The target was a DUF2249 domain-containing protein from Hyphomicrobiales, or possibly one domain of it: MTEAVTTERVLDVREIPPYQRHEIIPRLFDRLEPGQSMQIVVDHDPRPLRQFFASVHGEDCEWSYLEQGPDVWRVRLRRAA

The starting design was an 88-residue helical minibinder: GSSLSGLSVEELARRIMRLIEEIDDAEELIRAIEELLAGMDPEKIIEEMKELMRENRDDPELVEDIHMAVMFIMMVLKRAARRKRASQ

Modelled complex:
Amino acid sequence: MTEAVTTERVLDVREIPPYQRHEIIPRLFDRLEPGQSMQIVVDHDPRPLRQFFASVHGEDCEWSYLEQGPDVWRVRLRRAA
Amino acid sequence: GSSLSGLSVEELARRIMRLIEEIDDAEELIRAIEELLAGMDPEKIIEEMKELMRENRDDPELVEDIHMAVMFIMMVLKRAARRKRASQ
């Protein structure tokens, strides 16, 4: 198993003002090195953000649901390249 | 501009969010948004949407939707500029 990793940053965006969430997450993702990942925790399905990452990064961003509600949604974003 | 007087930026944001919800394929979604924005001044639209966010800061769901629409508009513009350079 060559999962490189180390401690993965977990960002709970429920604590971040709504207008900042969509700026912070892409900025943090862009700072990841290939192979690194981060998690986000939200109170609803962040499908629009998933669509955004798919549109911008395609296969360079791996999106994985780790929890799928109903109260807590957790997603891993991994930078593949 | 004058094209904005016939369609509010709030309604434009709602249309973009509906496209995001309805279209799963990323390339198809981008083209639908490009078509929706055709003939508009996207820099002015983005500025007006940001002002609408400030005017409605006590409605966080609306602010999130408008901000997501802004992010998609900006992404579409970058891709369109890239496509134009590649075809020249």

The target site comprised two helical segments, one bearing P18, Y19, H22 and E23 and the other R47, P48, L49, Q51, F52, A54, S55 and V56, along with H44 in a loop. The binder met it with helix 1, the following loop, the start of helix 2 and one face of helix 4. All structures and binding outcomes here were computed predictions, untested by experiment. Each mutant was compared with its parent, the best design up to that point.

The binder mutations I20F and R79E were predicted to weaken binding greatly. In the parent, I20 in helix 1 lay against target P48 and Q51, and R79 in helix 4 hydrogen-bonded to the backbone of target S55. The mutant could not be placed reliably on the target. Phenylalanine may have been too bulky, and glutamate cannot donate that hydrogen bond, but the two effects were not separated.

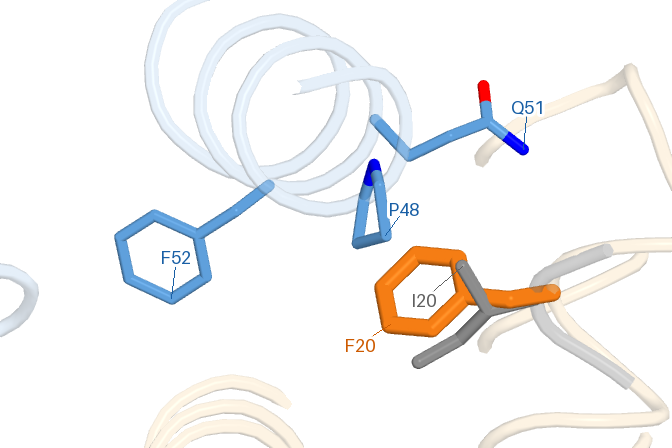
Binder I20F, overlaid on the parent's pose near target P48, Q51 and F52, with the old side chain gray, the new one orange and target residues blue. Throughout, dashed lines are the polar contacts of just the one model drawn; the text counts only contacts that most of the models share.

For A26L, M71Y and F72M, the predicted effect was strongly negative. A26 in helix 2 had touched target S55, while in helix 4 M71 had rested on target H22 and F52, and F72 on Q51 and F52. No dependable binding mode emerged. Reshaping both neighbors of target F52 may have spoiled a close hydrophobic fit.

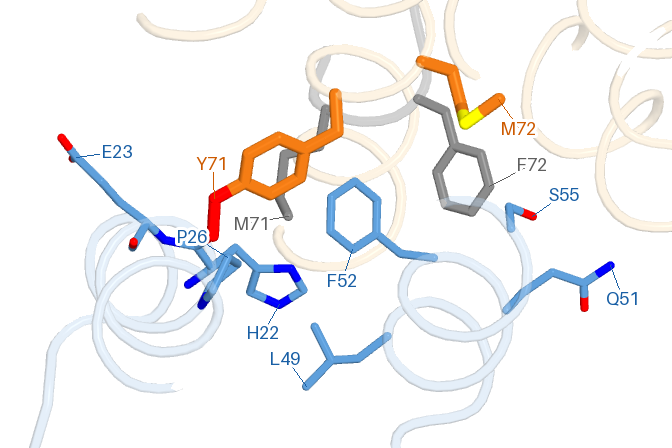
Binder M71Y and F72M beside target H22, L49, Q51 and F52.

Combining E64M, M68S and A81L in helix 4 was also predicted to weaken binding severely, and left the complex uncertain. E64 had contacted target P18 and H22 and formed a salt bridge with R21, which methionine cannot do. M68 had covered target H22, P48 and L49, whereas A81 had no lasting contact. The loss could not be assigned to one mutation.

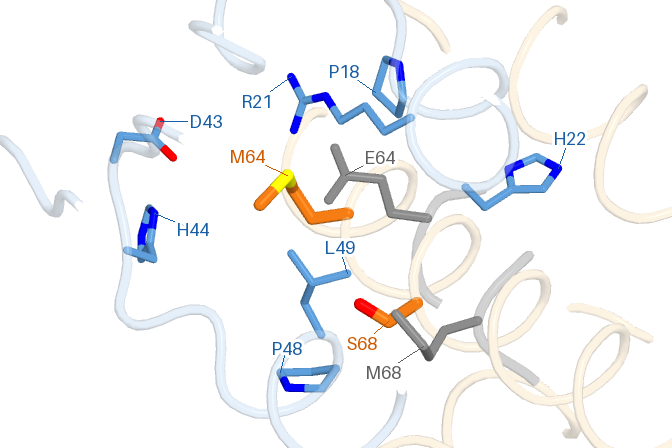
Binder E64M and M68S near target P18, R21, H22, P48 and L49.

The helix 4 pair V63E and M71V had a large negative predicted effect, again without a credible pose. V63 had only grazed target Y19. Valine at 71 is shorter than methionine and less favorable in a helix, so it may have failed to span target H22 and F52, though the new charge at 63 could also have mattered.

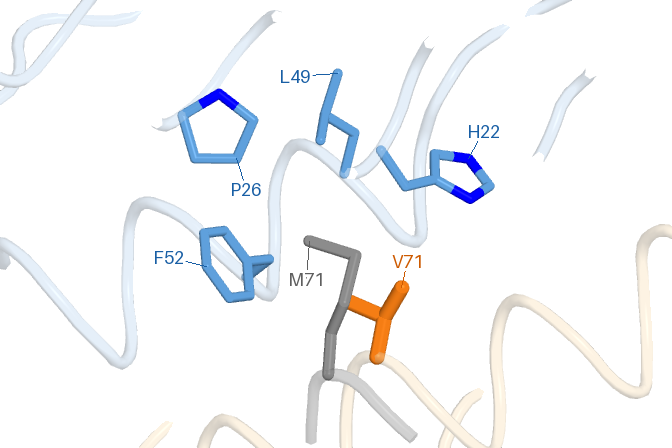
Binder M71V facing target H22, P26, L49 and F52.

A mutant carrying D24M, A26I and E64L was predicted to bind far more weakly. It removed the acids that had paired with target arginines, D24 in the loop with R47 and E64 with R21, and put a branched side chain where A26 had met target S55. Its position on the target was unresolved, so lost charge pairing and crowding both remained possible causes.

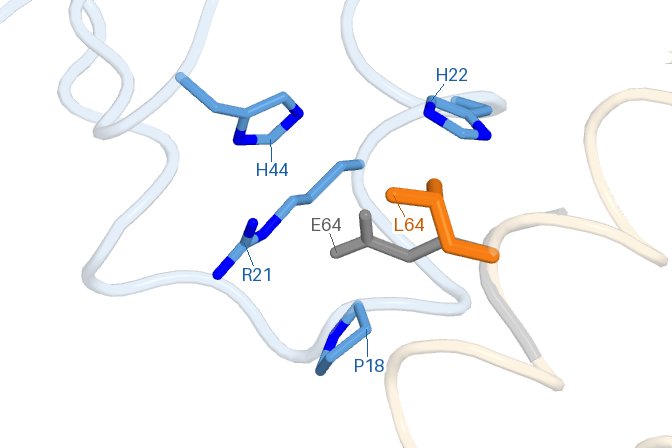
Binder E64L, superimposed on the parent's pose, with target P18, R21, H22 and H44.

With I23Y and M75A, the predicted effect was neutral, and the parent was kept. Loop residue 23 still hydrogen-bonded to target Q51 through its backbone, a bond that needs no particular side chain. In helix 4, A75 touched target F52 in place of the S55 and V56 reached by methionine. Binder D24 gained a salt bridge with target R50, perhaps offsetting the packing lost by binder M17, I20 and P60.

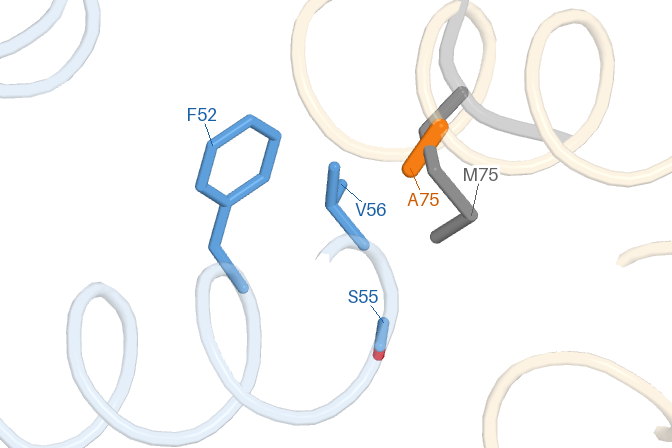
Binder M75A next to target F52, S55 and V56.

E21Y with H67S was predicted to strengthen binding, and this mutant became the parent. In helix 1, E21 had made a backbone hydrogen bond to target R47, whereas Y21 lay against R47 and P48, surfaces well suited to an aromatic ring. In helix 4, H67 had leaned on target H22 and E23, while the smaller S67 fitted against Y19 and H22 and hydrogen-bonded to H22. Either change could have outweighed the loss of binder I20's backbone bond to target R47.

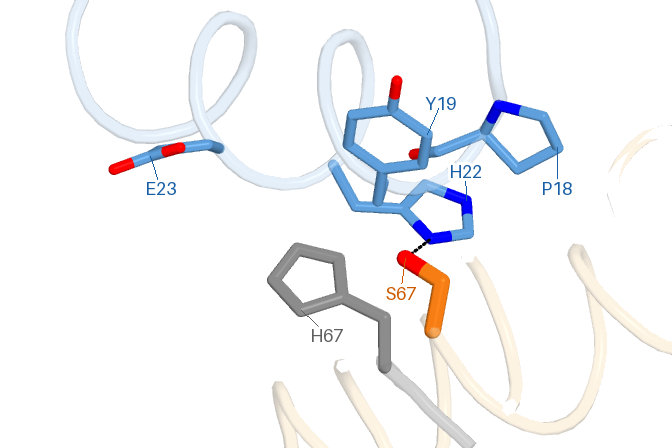
Binder H67S among target P18, Y19, H22 and E23.

The predicted effect of L29V and M71W was sharply negative. L29 in helix 2 had contacted target Q51, and M71 had occupied the space between target H22, P26, L49 and F52. The mutant had no well-defined pose. A rigid indole might fit that space less well than flexible methionine, although shortening residue 29 may have contributed.

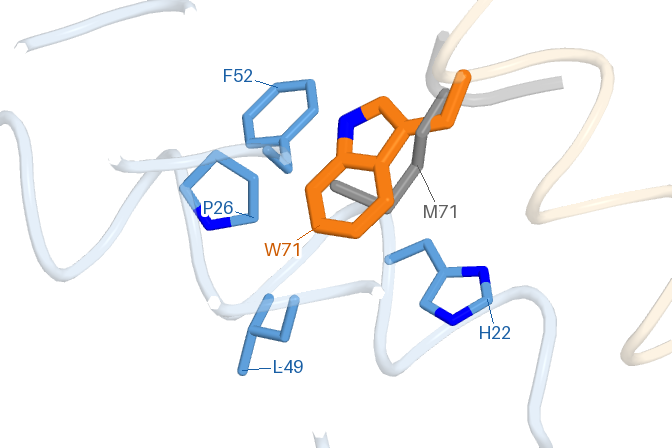
Binder M71W amid target H22, P26, L49 and F52.

Together, L29F, V63S and R79E were predicted to weaken binding substantially. F29 kept the contact with target Q51, but S63 largely lost valine's hold on target P18, and E79 gave up the hydrogen bond to the S55 backbone. Both mutants containing R79E had thus fared badly, suggesting a cost for the charge reversal without isolating it.

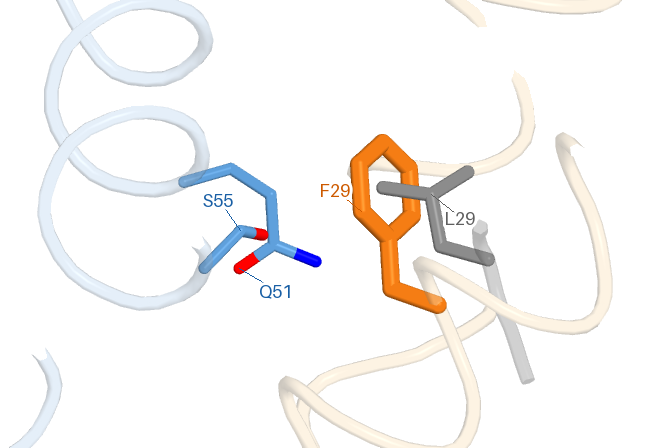
Binder L29F beside target Q51 and S55.

I23T and F72I produced a large negative predicted effect, with no trustworthy complex. Residue 23 had bonded to target Q51 through its backbone and had already tolerated tyrosine. The likelier cause was therefore F72I, which removed the broad ring lying against target Q51 and F52.

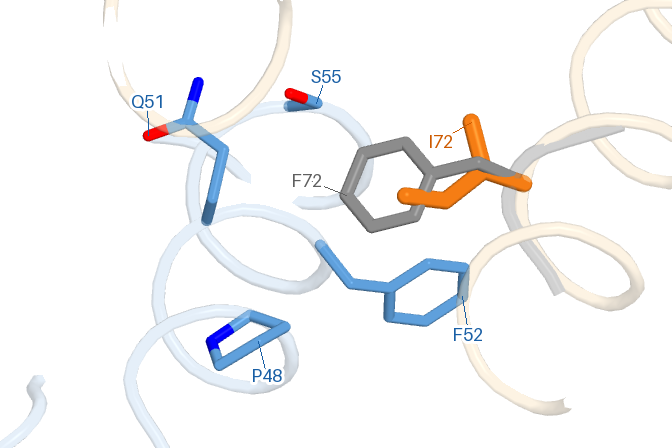
Binder F72I near target P48, Q51, F52 and S55.

Predicted binding was essentially unchanged by L29E and V63T, which were not carried forward. E29 replaced leucine's packing on target Q51 with a hydrogen bond, plausibly an even trade against an amide side chain. T63 only brushed target P18, and binder I20 regained its backbone bond to target R47.

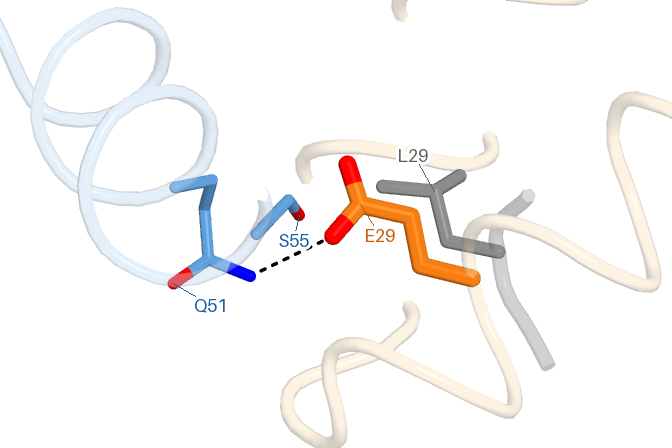
Binder L29E with target Q51 and S55.

The predicted effect of A26P and M74K was positive, and both entered the parent. Binder P26 contacted target A54 as well as the S55 that alanine had touched. Proline is compact and often suits a helix's first turn, so it may have added contact without the bulk of leucine or isoleucine. In helix 4, M74 had made no persistent contact and K74 only skimmed target Y19, so the contacts did not explain any contribution from lysine.

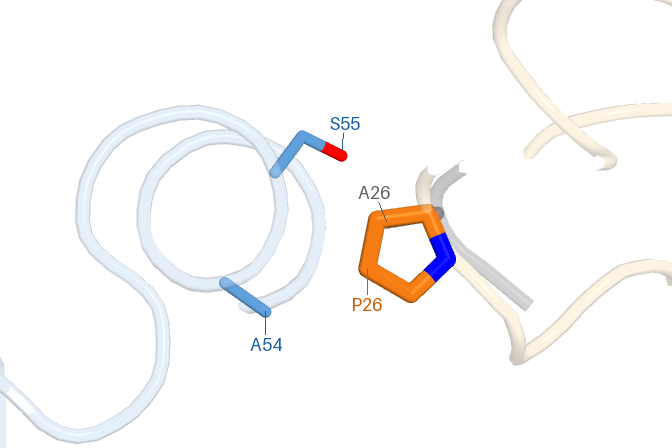
Binder A26P against target A54 and S55.

Introducing I23E, D24S and E64R was predicted to weaken binding. Binder E23 retained the backbone bond to target Q51, but S24 lost the one that D24 made in this parent. E64 had formed a salt bridge with target R21 and hydrogen bonds with H22 and H44. R64 instead lay against P18 and H44, with its positive charge near R21, where repulsion was a plausible penalty.

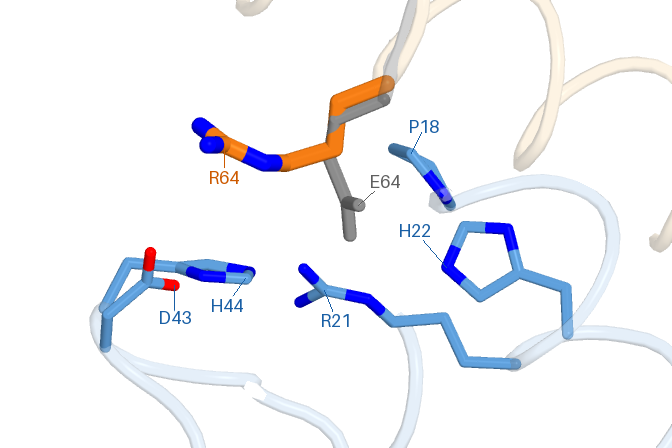
Binder E64R near target P18, R21, H22 and H44.

I20N with D24P likewise had a negative predicted effect. N20 still touched target P48 and Q51, but offered the proline ring a polar amide in place of a hydrocarbon. P24 lost the backbone bond to target Q51, perhaps because proline lacks an amide hydrogen and restricts the loop. A new contact between binder M71 and target L49 did not make up the difference.

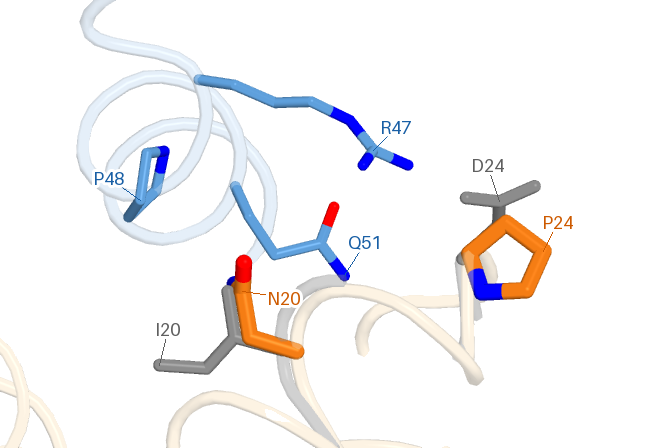
Binder I20N and D24P alongside target R47, P48 and Q51.

The helix 1 mutations M17E and I20E were predicted to weaken binding drastically. Both original residues had rested on target P48, but E17 made no stable contact and E20 scarcely reached R47, P48 and Q51. Binder Y21 lost its contact with P48 and its backbone bond to R47, and binder R79 its bond to S55, although M71 gained some packing. Two carboxylates were probably poor partners for the nonpolar surface of P48.

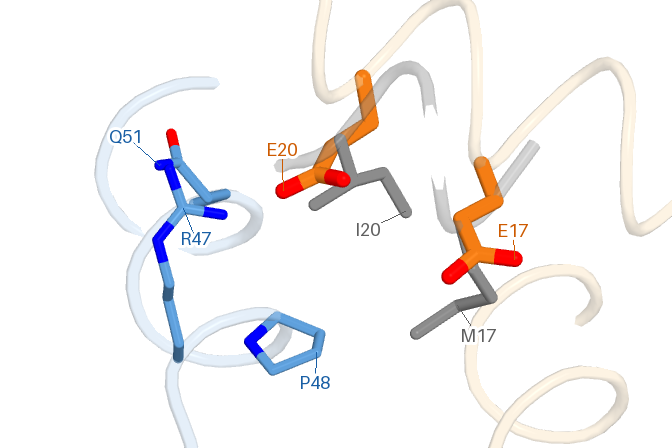
Binder M17E and I20E facing target R47, P48 and Q51.

S3G, M17S and M68S together were predicted to strengthen binding, and all were retained. Residue 3 lay in a loop without target contact before or after. S17 no longer reached target P48, and S68 kept P48 while giving up H22 and L49. Meanwhile, binder S67 gained hydrogen bonds to the backbone of target P18 and Y19, and M71 gained contact with P48, though E64 lost its bonds to target R21, H22 and H44. The smaller side chains may have let helix 4 settle differently. M68S had earlier appeared in a much poorer mutant, so either its companions caused that loss or its effect depended on context, such as serine at 67.

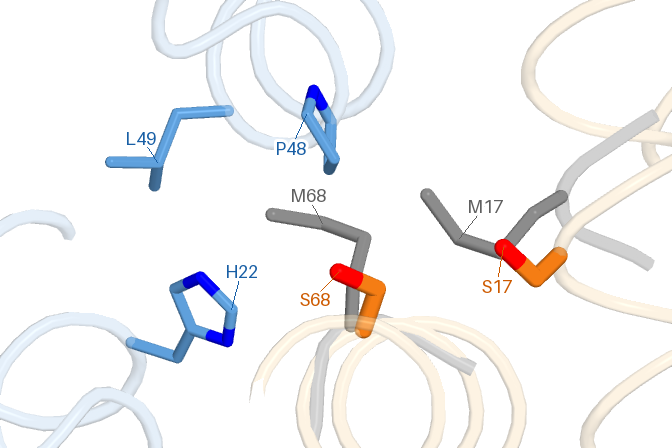
Binder M17S and M68S with target H22, P48 and L49.

For P26D, I30V and K74I, the predicted effect was heavily negative. In helix 2, D26 barely met target A54 and S55, which proline had covered, and V30 lost isoleucine's marginal contact with S55. K74 formed a salt bridge with target E23 in this parent, whereas I74 had no regular partner. Losses on both sides of the site probably added up.

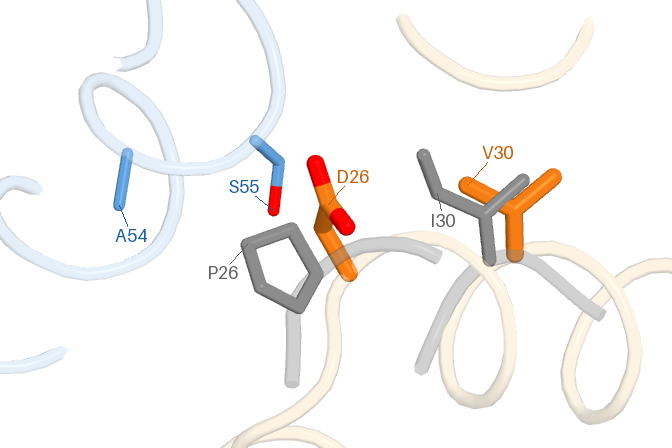
Binder P26D and I30V near target A54 and S55.

M53D, E64Q and M71W were predicted to reduce binding strength greatly. D53 in helix 3 lost methionine's contact with target Y19, and Q64 kept little of the contact with P18. W71 touched the same target residues as M71, namely H22, P48, L49 and F52, and binder F72 gained P48. However, binder S67 lost its bond to the P18 backbone and K74 its salt bridge with target E23, suggesting that the larger ring, the other mutations or both had shifted helix 4.

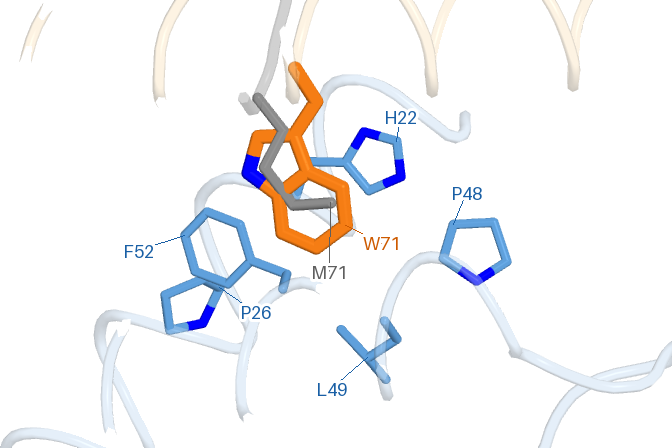
Binder M71W surrounded by target H22, P26, P48, L49 and F52.

The best design overall carried S3G, M17S, E21Y, A26P, H67S, M68S and M74K. It had a confidently modelled interface and was predicted to bind far better than the starting design: GSGLSGLSVEELARRISRLIYEIDDPEELIRAIEELLAGMDPEKIIEEMKELMRENRDDPELVEDISSAVMFIKMVLKRAARRKRASQ

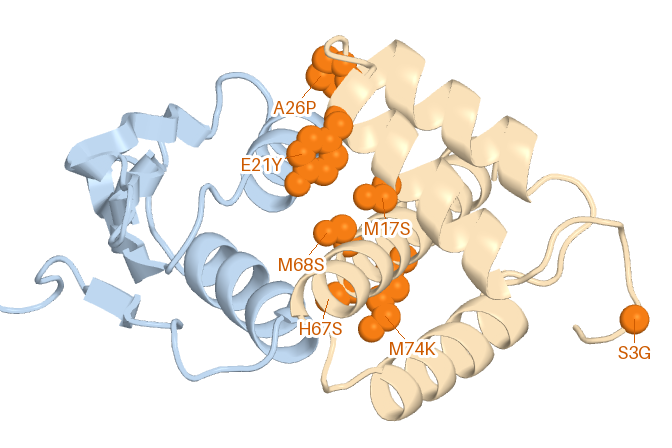
The final complex, with the target pale blue, the binder pale orange and side chains that differ from the start shown as orange spheres.

The predictions favored a hydrophobic center, with binder M71 against target H22, P48, L49 and F52, F72 against Q51 and F52, and I20 against P48 and Q51. Every mutant altering one of these three was predicted to bind more weakly, though none changed it alone. Around this center they favored an aromatic residue at 21 over target R47 and P48, proline at 26 against A54 and S55, and lysine at 74 opposite E23. Small residues suited 67 and 68, with S67 hydrogen-bonding to target H22 and the backbone of P18 and Y19. Binder M53 on target Y19, and V63 and E64 on P18, completed that edge.

Binder positions 23, 29 and 75 tolerated some variation, with residue 23 holding target Q51 through its backbone. The predictions argued against acids facing target P48 or A54, a positive charge at 64 near target R21, bulky side chains at 26, reshaping 71 or 72, and replacing D24 or reversing the charge of R79, although each of these inferences rested on combined mutations.